# Editing a nanobody against a Sphingomonas DUF305 protein

The target was a DUF305 domain-containing protein from Sphingomonas.

Target sequence: MMGRSPILLSLAAALFVTACSGERDEASTGNAAMQMPENGMMTVGTTPAPGDSPATRGYKQSMNDMMANMPAFTGEPDEDFMRQMKVHHGSAIAMAQTELERGTDPEARELAEKIIGEQRAEIAQIDAWLAARKKTP

Starting nanobody, numbered sequentially along the chain: QVQLVESGGGLVQSGDSLRLSCTASGRIFSLYIVGWYRQAPGKRRELVADIIGGTRTRYADSVKGRFTISRDNTKDTVYLQMNSLKPEDTAVYYCNAWDAHGLNDYWGKGTQVTVSS

All structures and effects of edits were computed predictions, not measurements.

## Design 1: Gly53Thr/Trp98Phe

Predicted binding for Gly53Thr/Trp98Phe showed a gain over the starting nanobody. In CDR2, Gly53 had only grazed target Glu101, whereas threonine rested against target Leu100. In CDR3, the smaller Phe98 ring kept target Ile93 and Arg120 but gave up Ile123. The pose shifted, and binder Ile52 traded its packing against target Gln97 for a backbone hydrogen bond. Either edit could explain the gain, and both entered the reference, the best design so far.

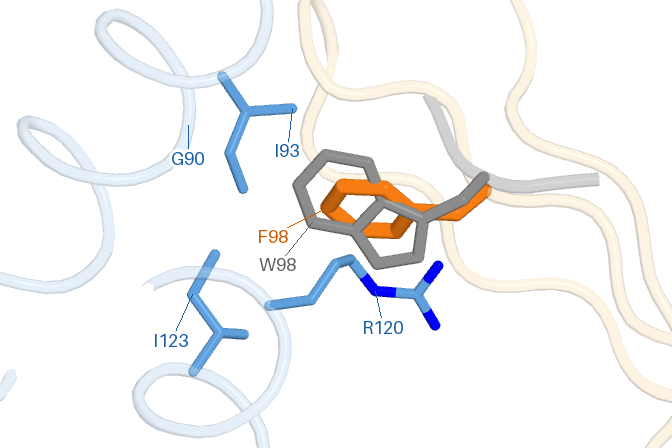
Trp98Phe near target Ile93, Arg120 and Ile123, with the old side chain gray, the new one orange and target residues blue. These views use one predicted model apiece and draw its polar contacts as dashes; the text counts only contacts that most of the models share.

## Design 2: Thr57Glu/His101Arg

According to the prediction, Thr57Glu/His101Arg made the binder about as good at holding the target as the reference, which stayed in place. Neither residue at CDR2 position 57 made steady contact. In CDR3, Arg101 turned histidine's hydrogen bond with target Asp65 into a salt bridge and reached Gln61, but left Ser62 and Ala94. The pose moved, and binder Arg56 came off target Leu100. These gains and losses may have cancelled.

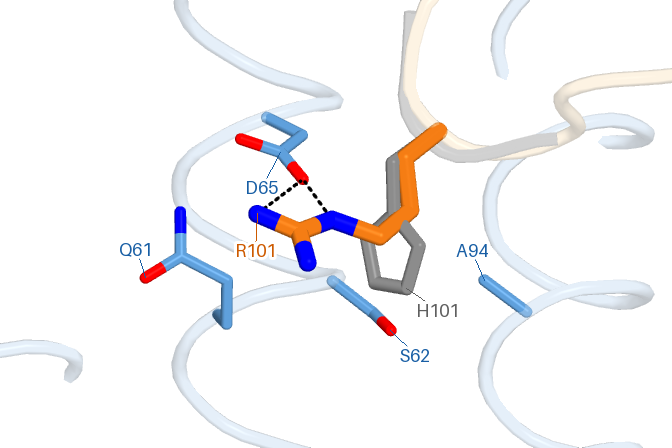
His101Arg among target Gln61, Ser62, Asp65 and Ala94.

## Design 3: Ile33Tyr/Phe98Glu

Introducing Ile33Tyr/Phe98Glu sharply lowered predicted binding and left no reliable pose. In the reference, Ile33 in CDR1 lay against target Gln97, and Phe98 covered target Ile93 and Arg120. Tyrosine may have been too bulky, while glutamate, despite the nearby arginine, would be a poor cover for a hydrophobic surface.

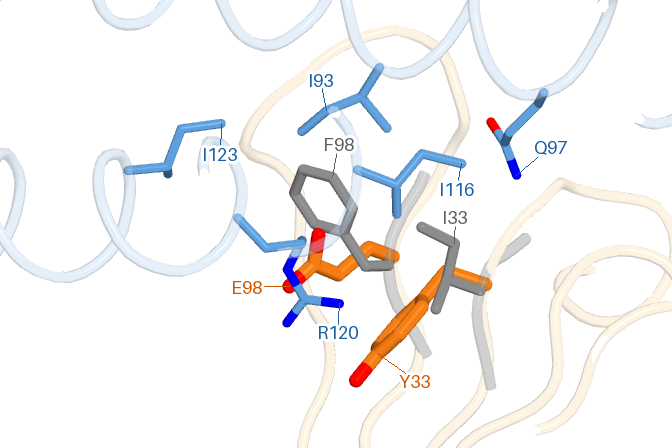
Ile33Tyr/Phe98Glu laid onto the reference pose, near target Ile93, Gln97 and Arg120.

## Design 4: Ile33Thr/Arg56Ala

For Ile33Thr/Arg56Ala, the computed result was a loss of binding relative to the reference. Thr33 hydrogen-bonded to target Gln97 instead of packing there, and binder Leu31 lost its backbone bond to that residue in the shifted pose. In CDR2, Arg56 had leaned on target Leu100 and formed a salt bridge with Glu113; alanine scarcely reached Leu100. Reduced packing at either position could be responsible.

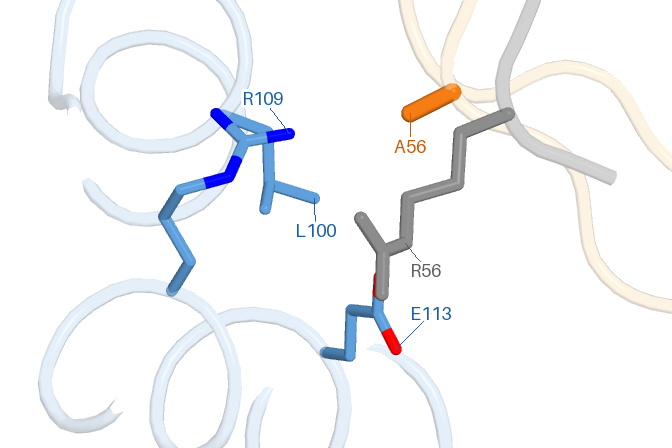
Arg56Ala beside target Leu100, Arg109 and Glu113.

## Design 5: Phe98Glu/His101Glu

In the model, Phe98Glu/His101Glu made the binder far worse at holding the target, and it could not be placed with confidence. Binder His101 had hydrogen-bonded to target Asp65, which would probably repel a glutamate. The other edit again removed the ring lying over target Ile93 and Arg120.

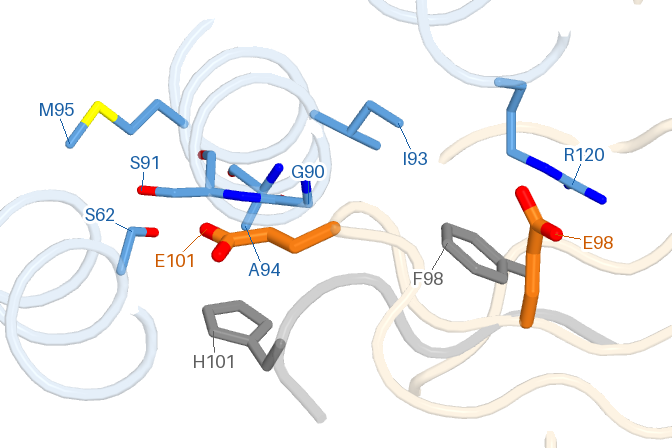
Phe98Glu/His101Glu laid onto the reference pose, near target Ser62, Ile93, Ala94 and Arg120.

## Design 6: Ile33Gln/Leu103Ser

Introducing Ile33Gln/Leu103Ser greatly reduced expected binding, with no dependable pose. Binder Ile33 had packed against target Gln97, and Leu103 in CDR3 against target Val87. Both hydrophobic side chains became polar, plausibly making these spots less favorable to bury.

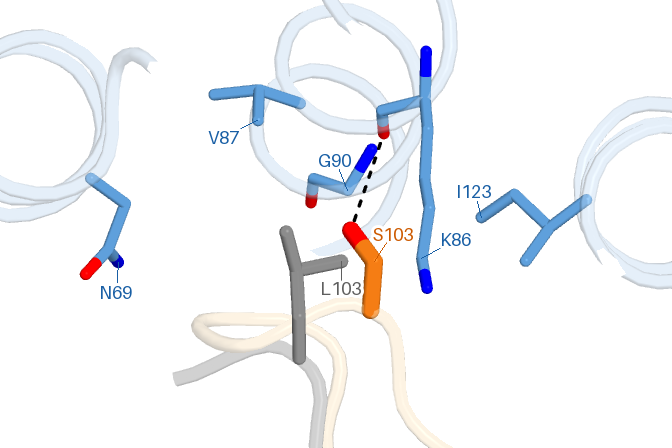
Leu103Ser near target Lys86, Val87 and Gly90.

## Design 7: Ile52Tyr/Leu103Gln

Modelled binding for Ile52Tyr/Leu103Gln showed a large loss against the reference, and the pose was uncertain. Binder Ile52 had nestled among target Leu100, Glu113 and Ile116, where a tyrosine ring may not fit. Gln103, meanwhile, offered a polar amide where leucine had met the target's nonpolar Val87.

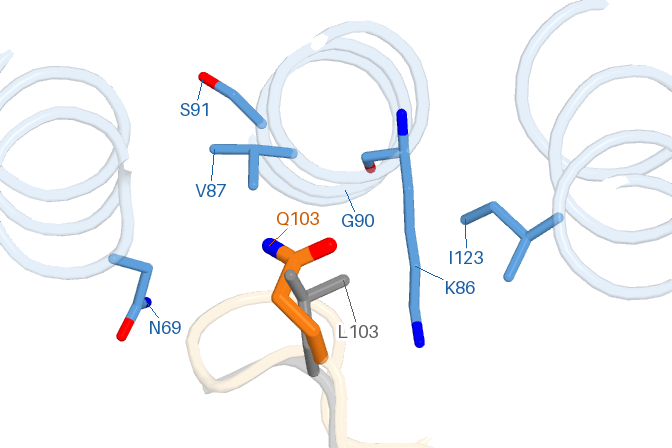
Leu103Gln near target Lys86, Val87 and Ile123.

## Design 8: Arg56Asn/Phe98Gln

According to the prediction, Arg56Asn/Phe98Gln left the binder with a much weaker hold. No trustworthy pose emerged. Asparagine could not reproduce arginine's salt bridge to target Glu113, and glutamine lacked the broad aromatic face that had covered target Ile93 and Arg120. The pair did not separate these possible costs.

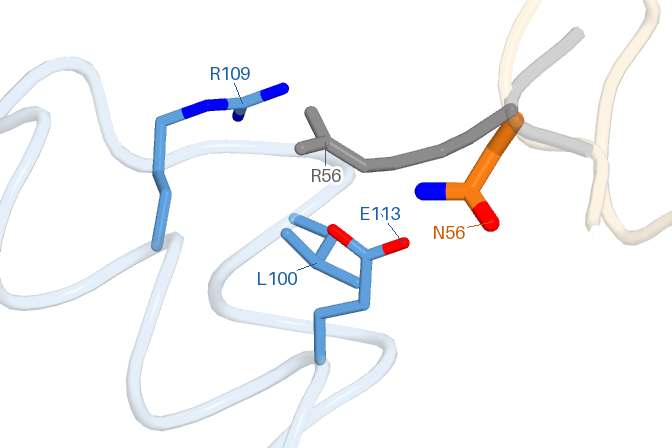
Arg56Asn laid onto the reference pose, beside target Leu100, Arg109 and Glu113.

## Design 9: Arg56Lys/Arg58Phe

Introducing Arg56Lys/Arg58Phe lowered predicted binding. In a shifted pose, Lys56 still touched target Glu113 but lost both the salt bridge and the contact with Leu100, so keeping the charge did not preserve arginine's interactions. Binder position 58 stayed peripheral, skimming target Gly117 with either side chain.

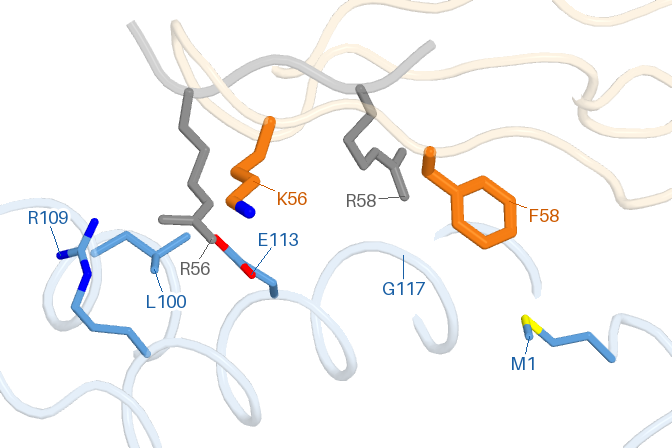
Arg56Lys/Arg58Phe with target Leu100, Arg109, Glu113 and Gly117.

## Design 10: Gly54Asp

For Gly54Asp, computed binding was roughly level with the reference, and the edit was not kept. This CDR2 glycine had only brushed target Glu101, and aspartate found no steady partner. The position seemed exposed enough to tolerate a charge.

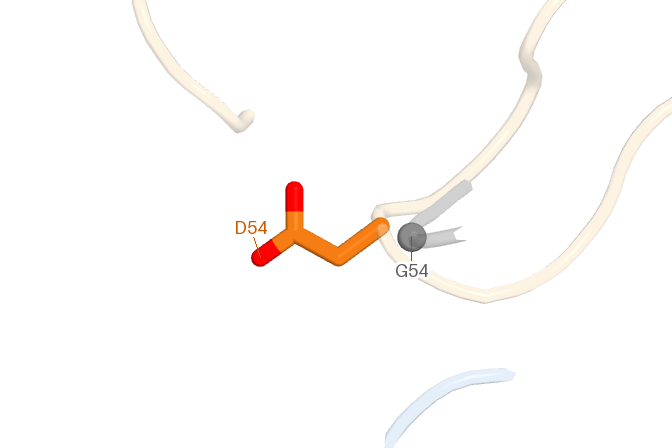
Gly54Asp, with no target residue close enough to draw.

## Design 11: Arg56Thr

In the model, Arg56Thr made the binder better at holding the target, and it joined the reference. Threonine kept the packing against target Leu100 while giving up the Glu113 salt bridge. It also removed a positive charge from beside target Arg109. Relief of that repulsion may have helped, provided Leu100 stayed covered, which alanine and lysine had not managed in their paired designs. This single edit showed that the salt bridge was dispensable in the model.

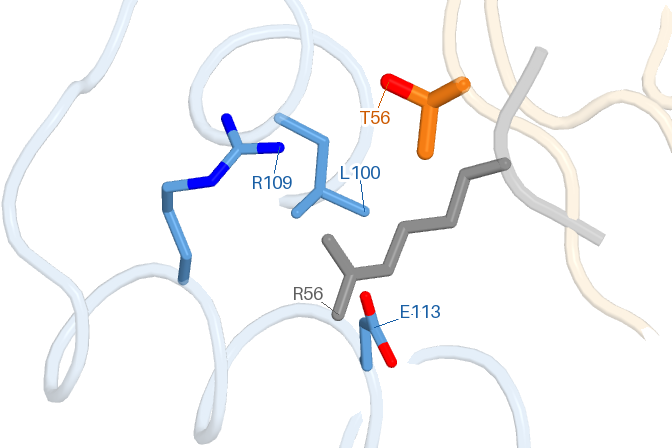
Arg56Thr beside target Leu100, Arg109 and Glu113.

## Design 12: Ile33Val/Thr53Ser

Introducing Ile33Val/Thr53Ser lowered expected binding relative to the new reference. Each edit trimmed away one carbon. Val33 only grazed target Gln97, where isoleucine had packed, and Ser53 kept target Leu100 but lost Glu101. Binder Asp105 also came near the target's like-charged Asp127. A looser fit is a plausible explanation.

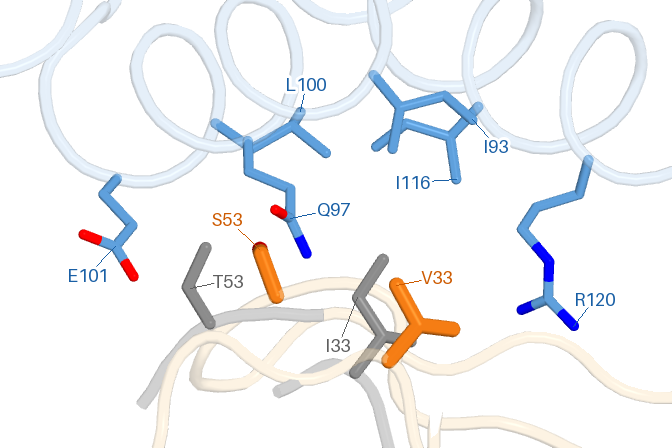
Ile33Val/Thr53Ser with target Gln97, Leu100, Glu101 and Arg120.

## Design 13: Ala100Phe

Predicted binding for Ala100Phe fell far below the reference, with no credible pose. The CDR3 alanine had tucked its methyl group against Ile93 and Ala94 on a target helix. So close an approach probably left no room for a ring.

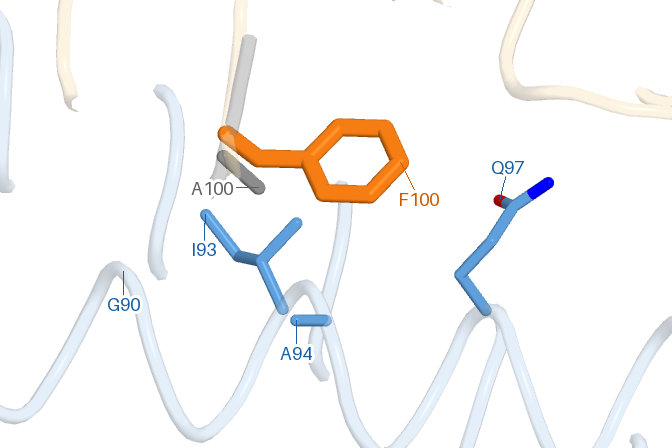
Ala100Phe against target Gly90, Ile93, Ala94 and Gln97.

## Design 14: Leu103Gln/Asp105Tyr

According to the prediction, Leu103Gln/Asp105Tyr made the binder much worse at holding the target. Gln103 kept target Lys86 but left Val87 for Gly90 and Ile123. Tyr105 touched target Ala124, giving up aspartate's salt bridge to Arg120. That target arginine instead paired with binder Asp50 and met Ile33, but also sat near the binder's positive Arg58. The new contacts apparently could not replace the old.

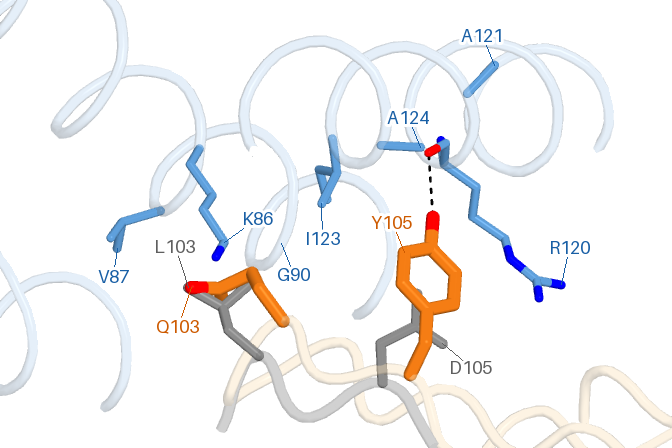
Leu103Gln/Asp105Tyr with target Lys86, Val87, Arg120 and Ala124.

## Design 15: Arg58Lys/Phe98Arg

Introducing Arg58Lys/Phe98Arg steeply lowered modelled binding and left the pose unresolved. Binder Arg58 had made only glancing contacts, so suspicion fell on Phe98Arg, although it was not tested alone. It would replace the ring over target Ile93 with a positive charge beside target Arg120.

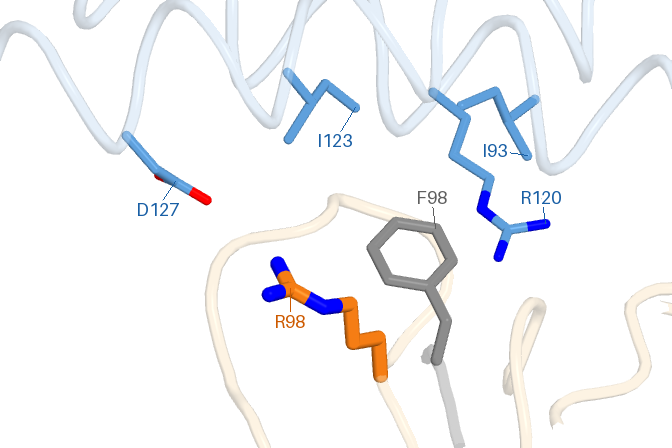
Phe98Arg near target Ile93, Arg120, Ile123 and Asp127.

## Design 16: Leu31Gly/Gly54Glu

For Leu31Gly/Gly54Glu, the computed result was a gain in binding over the reference, and both edits were kept. Gly31 in CDR1 retained leucine's backbone hydrogen bond to target Gln97, and binder position 54 made no steady contact before or after. Binder Asp105 came close to target Asp127, hardly a favorable pairing. The contacts did not explain this gain.

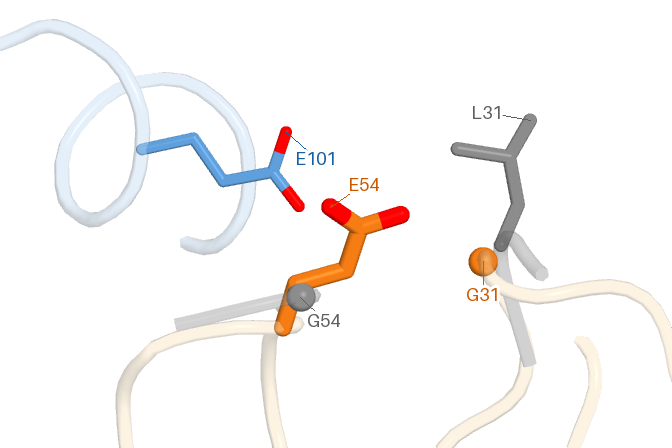
Leu31Gly/Gly54Glu with target Glu101.

## What the target wanted

Design 16 was the best overall, carrying Leu31Gly/Gly53Thr/Gly54Glu/Arg56Thr/Trp98Phe. Its predicted binding was far better than the starting nanobody's, with moderate confidence in the interface.

Final sequence: QVQLVESGGGLVQSGDSLRLSCTASGRIFSGYIVGWYRQAPGKRRELVADIITETTTRYADSVKGRFTISRDNTKDTVYLQMNSLKPEDTAVYYCNAFDAHGLNDYWGKGTQVTVSS

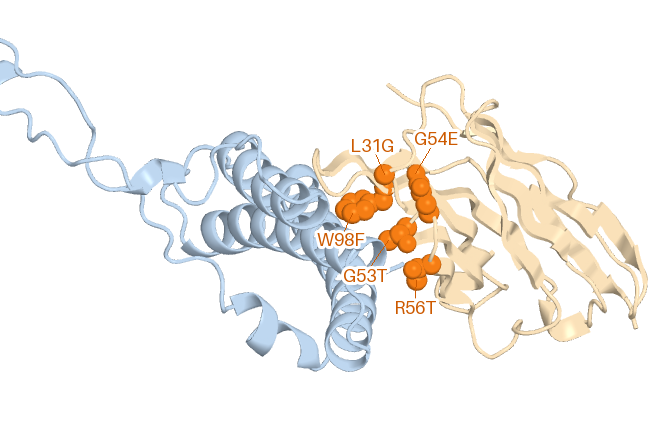
The final complex, with the target pale blue, the binder pale orange and side chains that differ from the start as orange spheres.

The predictions favored close, largely nonpolar packing against the target's helices. In CDR3, that meant an aromatic Phe98 over target Ile93 and Arg120, a small Ala100 against target Ile93 and Ala94, and a hydrophobic Leu103 on target Lys86 and Val87. In the other loops, they favored compact, branched side chains: Ile33, Ile52 and Thr53 around target Gln97 and Leu100, and threonine over arginine at binder position 56.

Polar contacts framed this packing. Binder His101 bonded to target Asp65 and Asn69, binder Asn96 and Asp105 engaged target Arg120, and binder positions 31 and 52 made backbone hydrogen bonds with target Gln97. Binder position 54 tolerated an acidic side chain.

The clearest thing to avoid was bulk at binder position 100. The predictions also disfavored polar or charged residues at 98, polar ones at 103, tyrosine at 52 and every replacement tried for Ile33, though those lessons all rested on paired edits.